The target is a DUF1857 family protein from Acinetobacter.

Target sequence: MTKFELEIRYPQHLNASDAEQLGIMTAEDVLSQFDAVPWRRLQMQQLRMEGSSTSLTITGQQPRQSMRLTMNAYTDSDQLEFRMESDIEIVTSKKDMFGLLNRKIKDYVAFKKLNQDQAREYLKNFVDGQVELLTQKYQQNK

Starting minibinder sequence: ELTAGERLAEARLEQIEDEAFRQEIASFVREAARGGSISEAISNFAEKTPSDRVSAYFDSEGEFRERLRDLVNAARQ

Computed backbone of the complex, before any changes:
């Protein structure tokens, strides 16, 4: 059974090292933890104290890849907004040769302006091992 | 072995296609990691960084400053 390490950073965690380690758990438990986070309350807490962004970092064991979902507290929308970052590296194809001079820079799967349903969907893709699907989504929207 | 935070921070830095900007950030992180007030160092660096450079790679000034803090803290460890 595939396991994941889970870490949560709350607004009072001024340094990344202050983040709380939630331990190792299954894919189902990771999704349950995302659902249990009181995102709206933490948004208000961040704004009130001018604190750090609330984020959830999920690390797989094999491959040892990570994604992080971060809530953007300063959105002007009534819906919660998330961004996703990862160390999922983008594999270069032959058609990318025209950009070779500019490709000294590695690229990684990342998404902006996700609503909560999208954030959960992408989290599910990651913990279900559908990393190629995330890569395709990123490249289609790039 | 690199932590998840370190891997994510490196991945984010590597996505900055502006090589000069990436090098300025890396130099800032190295200097700030040697000591002194992290908050003061970040404020000075961020205030000197043109907003259009920031908006090309970060969602906001807030994200930029938060990322700088995380990079400096990682480098101090």
């Amino acid at each position: 059974m595939t396991k994941f390490e889970l870490e949560i950073r709350y607004p009072q965690h001024l340094n990344a090292s202050d983040a709380e380690q939630l331990g190792i758990m299954t894919a189902e438990d990771v999704l349950s933890q995302f659902d249990a986070v009181p995102w709206r309350r933490l948004q208000m807490q961040q704004l009130r104290m001018e604190g750090s962004s609330t984020s959830l970092t999920i690390t797989g064991q094999q491959p040892r890849q990570s994604m992080r979902l971060t809530m953007n507290a300063y959105t002007d929308s009534d819906q919660l907004e998330f961004r996703m970052e990862s160390d999922i590296e983008i594999v270069t194809s032959k058609k990318d040769m025209f950009g070779l001079l500019n490709r000294k820079i590695k690229d990684y799967v990342a998404f902006k302006k996700l609503n909560q349903d999208q954030a959960r969907e992408y989290l599910k893709n990651f913990v279900d091992g559908q990393v190629e699907l995330l890569t395709q989504k990123y490249q289609q929207n790039k | 072995e690199l932590t998840a935070g370190e891997r994510l921070a490196e991945a984010r830095l590597e996505q900055i296609e502006d090589e000069a900007f990436r090098q300025e950030i890396a130099s800032f992180v190295r200097e700030a990691a040697r000591g002194g007030s992290i908050s003061e160092a970040i404020s000075n660096f961020a205030e000197k960084t043109p907003s259009d450079r920031v908006s090309a790679y970060f969602d906001s000034e807030g994200e930029f400053r938060e990322r700088l803090r995380d990079l400096v803290n990682a480098a101090r460890q």

All structures here were generated by a model, and all binding effects were predicted from them rather than measured.

## Round 1: Arg7 and Leu8

The binder's first helix received p.Arg7Gln and p.Leu8Ile. Arg7 had formed a salt bridge with target Asp87 and a hydrogen bond with Ser66, while Leu8 rested against target Ser66, Arg68 and Ser86.

By the model, the variant was less likely to bind, so the starting design remained the current lead. Ile8 added contacts with target Met67 and Glu85, but Gln7 only grazed Asp87. The extra packing may not have repaid the loss of a charge pair.

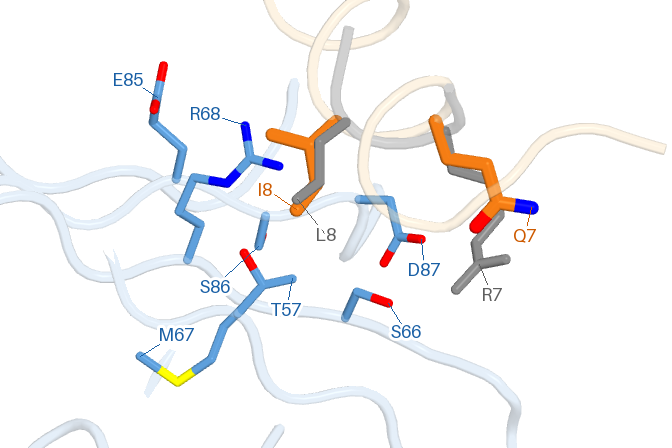
Mutations p.Leu8Ile and p.Arg7Gln near target Ser66, Arg68 and Asp87, with old side chains gray, new ones orange and target residues blue. Each close-up shows one of several predicted models, with close polar atoms joined by dashes; the description keeps to bonds found in a majority of the models.

## Round 2: Ala11 and Glu63

Next came p.Ala11Thr in the first helix and p.Glu63Gln in the fifth. Ala11 had lain against target Tyr108, and Glu63 had made a salt bridge with target Arg83.

The predicted chance of binding fell, and both mutations were dropped. Each new residue still touched the same partner, but neutral Gln63 could not pair with the arginine's charge, a plausible cost.

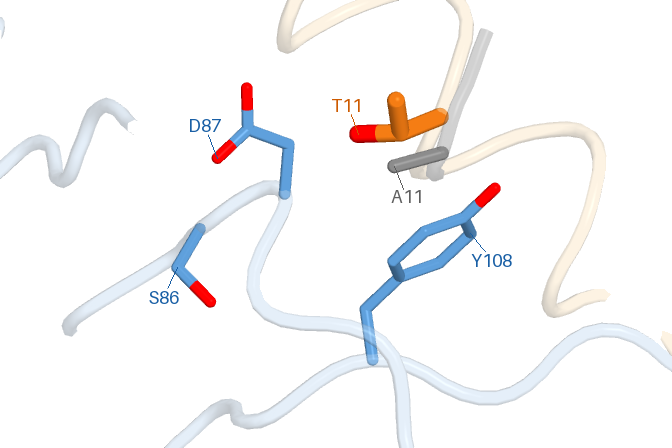
Mutation p.Ala11Thr beside target Ser86, Asp87 and Tyr108.

## Round 3: Glu1 and Gln15

This round combined p.Glu1Tyr with p.Gln15Phe. The N-terminal Glu1 had paired with target Arg64. Gln15, in the first helix, had hydrogen-bonded to target Asp107 and the backbone of Tyr108.

The model judged binding far less likely and found no reliable placement for the binder. The pair was discarded. A phenylalanine side chain cannot make those hydrogen bonds, and tyrosine lacks glutamate's charge, so either mutation could have contributed.

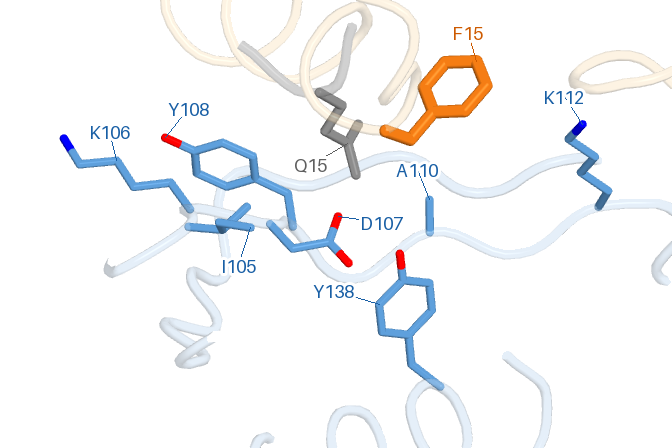
Mutation p.Gln15Phe with target Asp107, Tyr108 and Tyr138.

## Round 4: Ala4 and Glu17

The mutations were p.Ala4His, in the first helix, and p.Glu17Pro, in the loop after it. Ala4 had brushed target Thr57, Thr59 and Ser66, while Glu17 had no consistent partner.

This variant was modelled as less likely to bind and was set aside. His4 settled against target Thr59, but binder Arg7 and Gln15 each lost a hydrogen bond, and binder Asp59 lost its salt bridge. The bulkier ring or the rigid proline may have disturbed the fit.

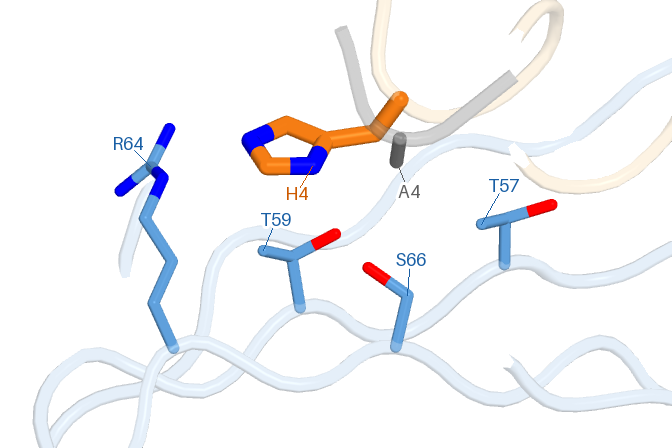
Mutation p.Ala4His near target Thr57, Thr59 and Ser66.

## Round 5: Arg7 and Asp59

Here p.Arg7Lys accompanied p.Asp59Gln. Arg7 had engaged target Ser66 and Asp87, and Asp59, in a binder loop, had formed a salt bridge with target Lys112.

Binding became far less likely in the prediction, with no trustworthy arrangement of the complex, and neither mutation was kept. Lysine preserves the charge but lacks arginine's broad hydrogen-bonding tip, while Gln59 gives up its charge entirely. Either difference might have mattered.

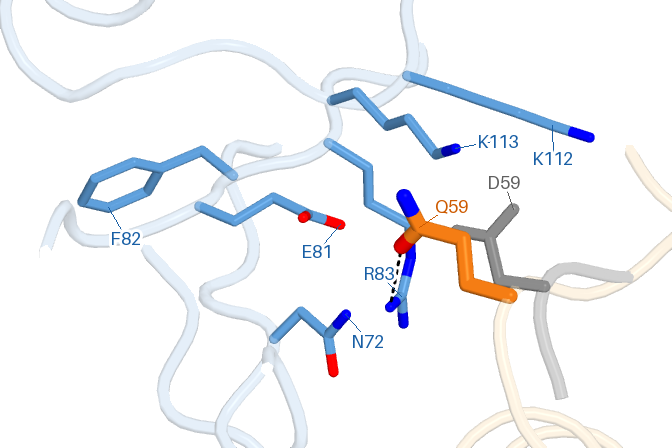
Mutation p.Asp59Gln near target Asn72, Arg83 and Lys112.

## Round 6: Arg7 and Glu66

Mutation p.Arg7Met was paired with p.Glu66Tyr. Arg7 still held target Ser66 and Asp87, and Glu66, in the fifth helix, had hydrogen-bonded to both the side chain and backbone of target Ser53.

The model rated the result far less likely to bind and could not position it with confidence. The current lead stood. Removing polar anchors from two helices at once probably explained this, though their shares could not be separated.

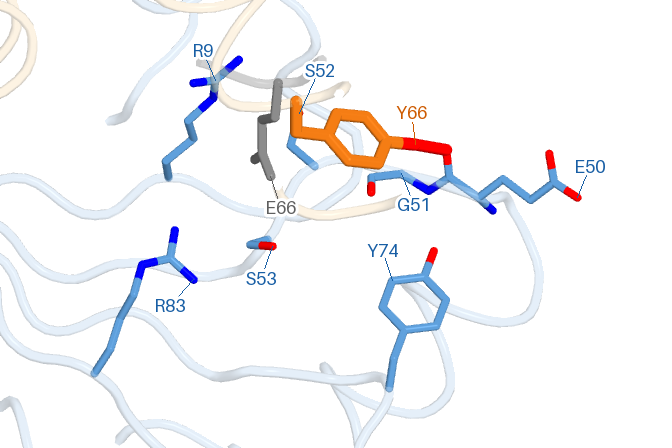
Mutation p.Glu66Tyr near target Arg9, Ser52 and Ser53.

## Round 7: Ala11 and Glu66

The binder took p.Ala11Ile and p.Glu66Gln, at the positions facing target Tyr108 and Ser53, respectively.

It was about as likely to bind as the current lead, by the model, and did not replace it. Ile11 reached target Asp87 as well as Tyr108. Gln66 kept the backbone hydrogen bond to target Ser53 but lost the side-chain one. Gains and losses may have cancelled, or both may have been small.

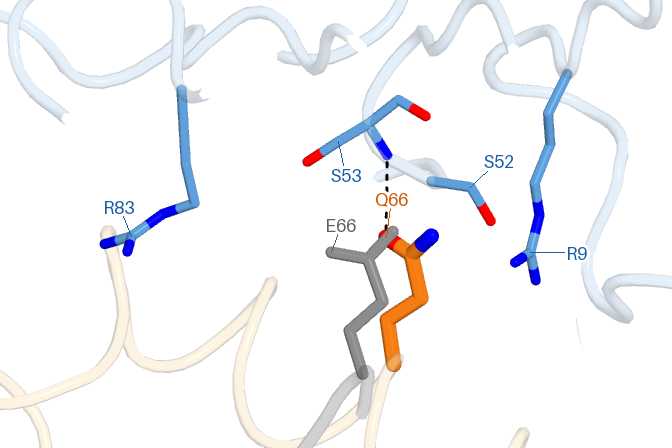
Mutation p.Glu66Gln with target Arg9, Ser52 and Ser53.

## Round 8: Asn73 and Ala74

Two neighbors in the fifth helix changed, through p.Asn73Leu and p.Ala74Ile. Asn73 had hydrogen-bonded to target Asn15, whereas Ala74 had no regular contact with the target.

The model found this variant more likely to bind, and it became the current lead. Leu73 lay against target Asn15, and Ile74 still had no partner. The contacts explained little, although leucine favors helices more than asparagine does and may have steadied this end of the binder.

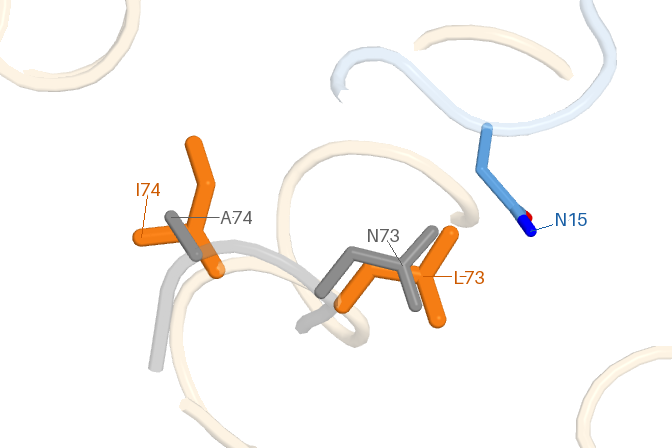
Mutations p.Asn73Leu and p.Ala74Ile near target Asn15.

## Round 9: Ala56 and Glu63

Mutation p.Ala56Phe, in the fourth helix, came with p.Glu63Gln. Ala56 had just reached target Lys112, and Glu63 had been paired with target Arg83.

Predicted binding was far less likely, no dependable complex emerged, and the variant was dropped. As in round 2, a setback accompanied neutralizing Glu63, suggesting that its charge mattered. The large phenylalanine may also have crowded the interface.

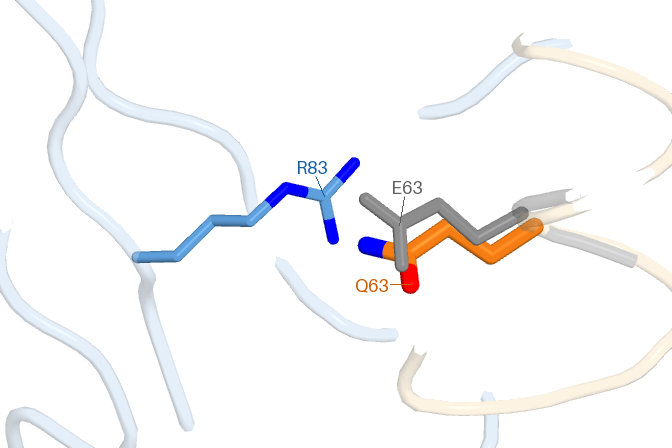
Mutation p.Glu63Gln beside target Arg83, with the variant superimposed on the earlier design's pose.

## Round 10: Gln15 and Ile42

This round introduced p.Gln15Arg and p.Ile42Val. Gln15 had hydrogen-bonded to target Asp107 and the Tyr108 backbone. Ile42, in the third helix, made no lasting target contact.

Binding was more likely, by the model, and both mutations entered the current lead. Arg15 kept the backbone bond, formed a salt bridge with target Asp107 and added a hydrogen bond to Tyr138. Its length and charge seemed well suited to this polar patch. Val42 stayed off the interface, though an indirect contribution could not be excluded.

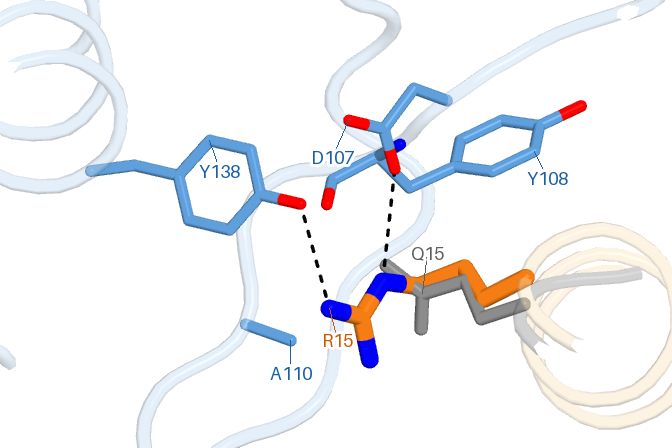
Mutation p.Gln15Arg with target Asp107, Tyr108, Ala110 and Tyr138.

## Round 11: Ala4 and Arg67

The next pair was p.Ala4Asp and p.Arg67Met. Ala4 had skimmed target Thr57, Thr59 and Ser66. Arg67, in the fifth helix, had formed a salt bridge with target Glu85 despite lying near Arg68 and Arg83.

The computed likelihood of binding dropped sharply, so the current lead was retained. Asp4 paired with target Arg64 but also approached the like-charged Glu5, and Met67 lost steady contact altogether. The arginine's salt bridge may have been worth more than the repulsion around it.

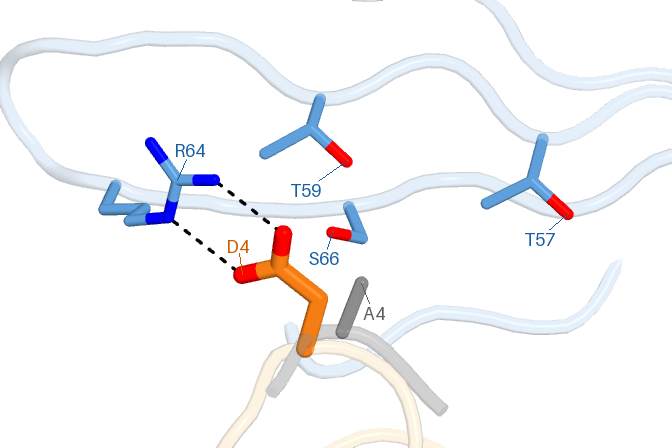
Mutation p.Ala4Asp near target Thr57, Thr59, Arg64 and Ser66.

## Round 12: Glu14 and Arg15

In the first helix, p.Glu14Asp joined p.Arg15Trp. Glu14 had touched and hydrogen-bonded to target Tyr108, and Arg15 had linked target Asp107, Tyr108 and Tyr138.

The model made this variant far less likely to bind and left its placement uncertain. It was not kept. Tryptophan cannot supply the salt bridge, echoing the aromatic mutation in round 3, and the shorter aspartate may have weakened the helix.

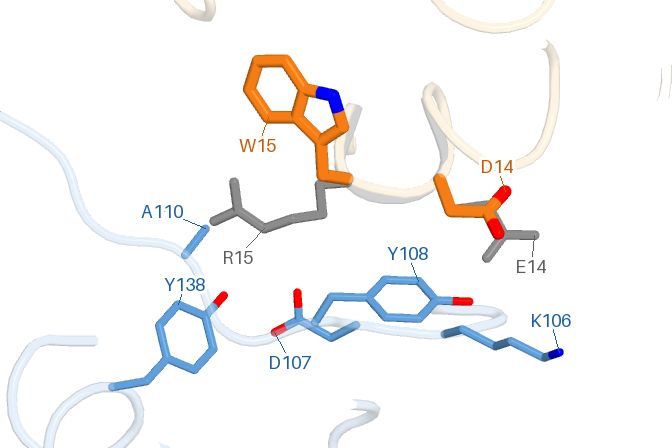
Mutations p.Arg15Trp and p.Glu14Asp near target Asp107, Tyr108 and Tyr138, overlaid on the earlier design's pose.

## Round 13: Ala11 and Glu14

Mutations p.Ala11Arg and p.Glu14Arg replaced two binder residues that had both leaned on target Tyr108.

With no convincing binding arrangement, this variant was predicted to be far less likely to bind and was discarded. Two long, positive side chains may have crowded the tyrosine or repelled nearby target Lys106 and the binder's own arginines.

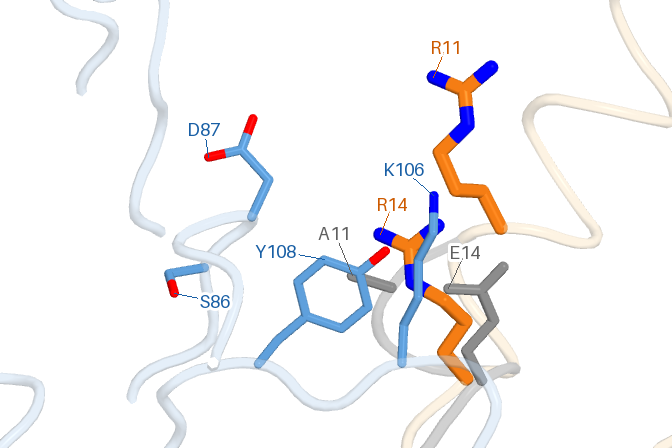
Mutations p.Glu14Arg and p.Ala11Arg near target Asp87, Lys106 and Tyr108, overlaid on the earlier design's pose.

## Round 14: Ala11 and Glu14

The same positions received p.Ala11Ile and p.Glu14Ser. Both old residues had touched target Tyr108, with Glu14 also hydrogen-bonding to it.

This combination was more likely to bind, according to the model, and became the current lead. Ile11 spanned target Asp87 and Tyr108, while Ser14 had no consistent partner. Isoleucine may have filled the space better than alanine, and Glu14's contact appeared dispensable. Since Ile11 brought no net gain in round 7, it could not take the credit alone.

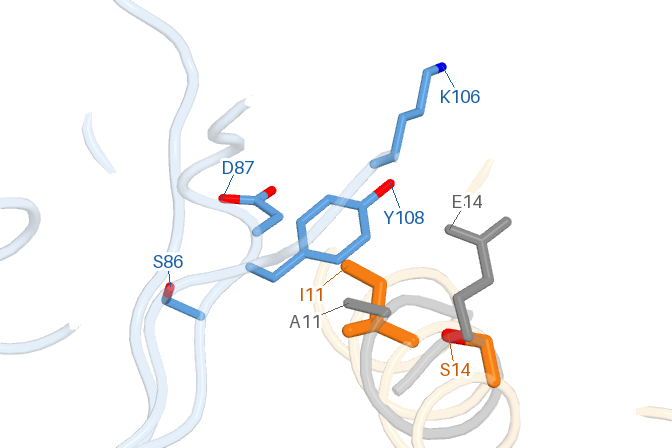
Mutations p.Ala11Ile and p.Glu14Ser near target Asp87, Lys106 and Tyr108.

## Round 15: Ala9 and Arg15

Here p.Ala9Val came with p.Arg15Gln, which restored the starting residue. Ala9, in the first helix, had no steady partner, while Arg15 had bonded to target Asp107, Tyr108 and Tyr138.

Modelled binding became far less likely, and the current lead stayed. Val9 only grazed target Arg68. Gln15 held on to target Tyr108 but lost Asp107 and Tyr138, plausibly undoing the gain of round 10. Valine's poorer fit to helices may have added to the cost.

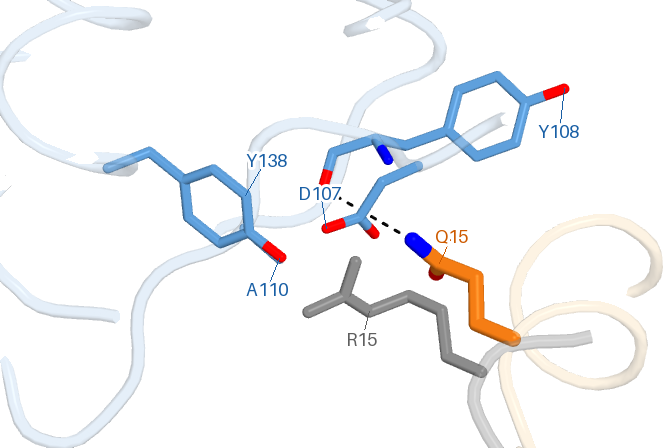
Mutation p.Arg15Gln with target Asp107, Tyr108 and Tyr138.

## Round 16: Ala9 and Glu66

Mutation p.Ala9Val was now combined with p.Glu66Gln. Ala9 had no regular target contact. In the current lead, Glu66 had a salt bridge with target Arg9 alongside its hydrogen bonds to Ser53.

The variant was far less likely to bind, by the model, which could not settle on a complex. It was dropped. Glutamine here had been tolerated in round 7, but that round's current lead had no such salt bridge to lose. Val9 also remained a suspect.

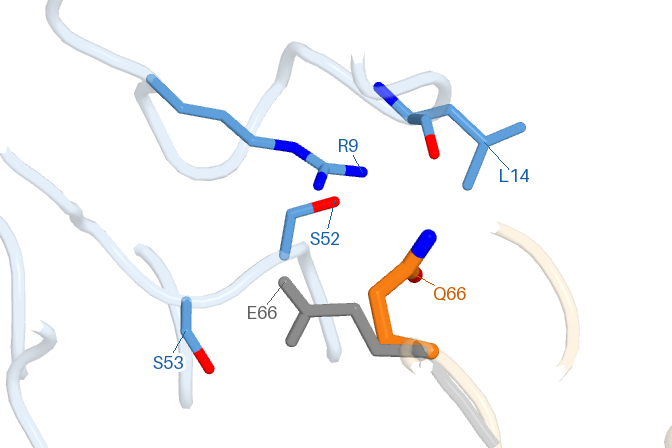
Mutation p.Glu66Gln near target Arg9, Ser52 and Ser53, with the variant placed on the earlier design's pose.

## Round 17: Gly62 and Gln77

The mutations were p.Gly62Glu, in the fifth helix, and p.Gln77Asn, at the C-terminus. Neither old residue had consistently touched the target.

The predicted chance of binding was essentially unchanged, and neither was carried forward. Glu62 met target Tyr74 as binder Ser60 lost contact with it, perhaps an even trade. Asn77 remained without a partner.

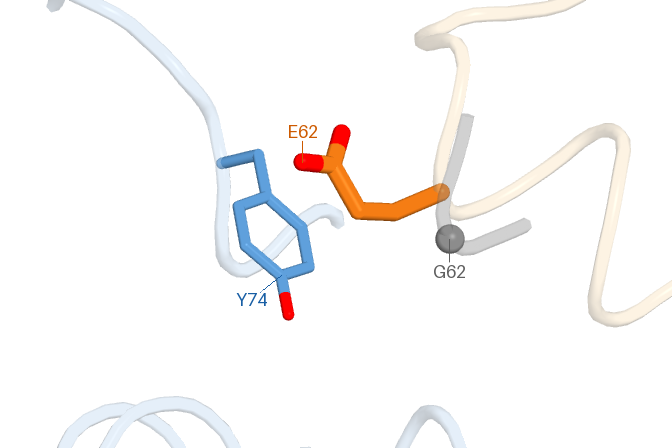
Mutation p.Gly62Glu beside target Tyr74.

## Round 18: Arg15 and Glu66

This round brought together p.Arg15Gln and p.Glu66Gln. Arg15 had formed a salt bridge with target Asp107, and Glu66 one with target Arg9, each supported by hydrogen bonds.

The model considered binding far less likely, leaving the current lead in place. Gln15 kept only its bond to the target's Tyr108 backbone, and Gln66 turned to target Gln46 and the Gly51 backbone. Losing a charged anchor on each helix was the probable cause.

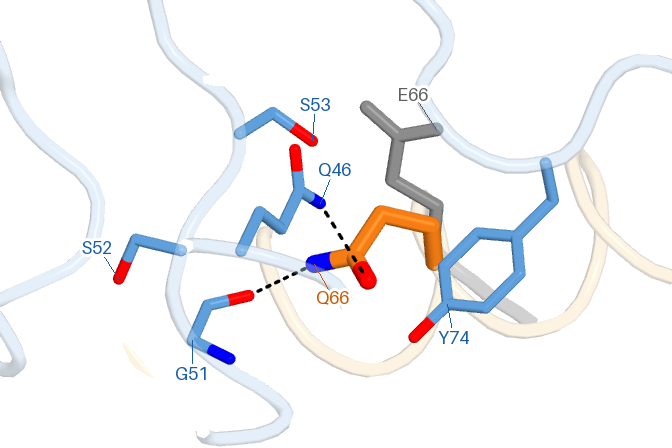
Mutation p.Glu66Gln near target Gln46, Gly51 and Ser53, with the old binder superimposed on the new pose.

## Round 19: Ile25 and Glu66

Mutation p.Ile25Val, in the second helix, accompanied p.Glu66Gln. Ile25 had no steady target contact, while Glu66 had engaged target Arg9, Ser52 and Ser53.

Binding was predicted to be far less likely, and the variant was set aside. The binder shifted on the target, with Gln66 touching Ser53 and Tyr74 but no longer Arg9. Repeated setbacks with different companion mutations implicated the lost charge at position 66, although the smaller Val25 could have loosened the binder's fold.

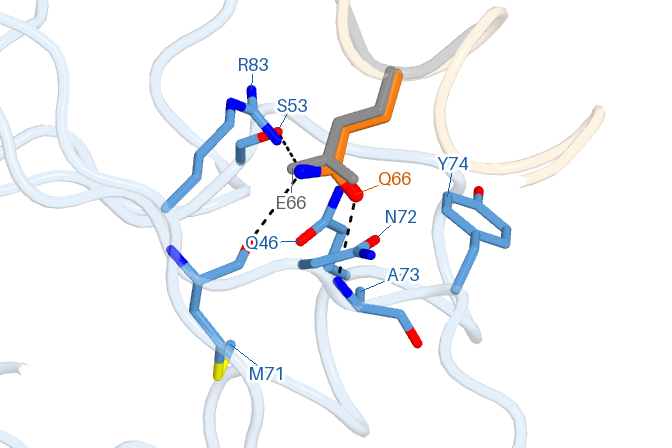
Mutation p.Glu66Gln near target Ser53 and Tyr74, with the old binder superimposed on the new pose.

## What the predictions favor

The best design overall came from round 14 and carried p.Ala11Ile, p.Glu14Ser, p.Gln15Arg, p.Ile42Val, p.Asn73Leu and p.Ala74Ile. By the model, it was far more likely to bind than the starting design, and its interface was predicted with confidence.

Final sequence: ELTAGERLAEIRLSRIEDEAFRQEIASFVREAARGGSISEAVSNFAEKTPSDRVSAYFDSEGEFRERLRDLVLIARQ

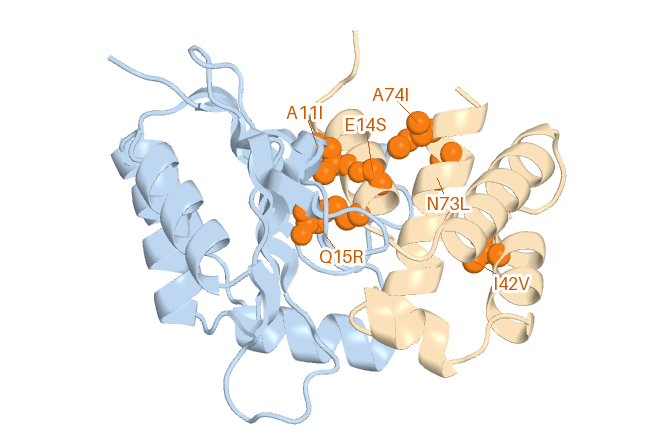
The final complex, with the target pale blue, the binder pale orange and side chains that differ from the start shown as orange spheres.

The predictions favored complementary charges along two binder helices, although mutations always came in pairs and individual roles remain inferences. On the first helix, they favored arginine at position 7 for target Asp87 and Ser66, and at position 15 for target Asp107, Tyr138 and the Tyr108 backbone. Binder Arg12 added a salt bridge with target Glu85. Medium-sized hydrophobic residues supplied the packing, with Leu8 against target Arg68 and Ser86, and Ile11 against target Asp87 and Tyr108. A small serine sufficed at position 14.

In and just before the fifth helix, the favored pattern was mostly acidic. Binder Asp59 and Glu63 paired with target Arg83, while Glu66 and Asp70 paired with target Arg9, and Glu66 also held Ser53. Binder Arg67 supplied a positive charge for target Glu85, and Leu73 covered target Asn15.

The predictions argued against neutralizing these charge pairs, even with a similarly shaped glutamine. They also disfavored variants with aromatic residues at binder position 15 or 66, arginines at both 11 and 14, histidine or aspartate at 4, or valine at 9.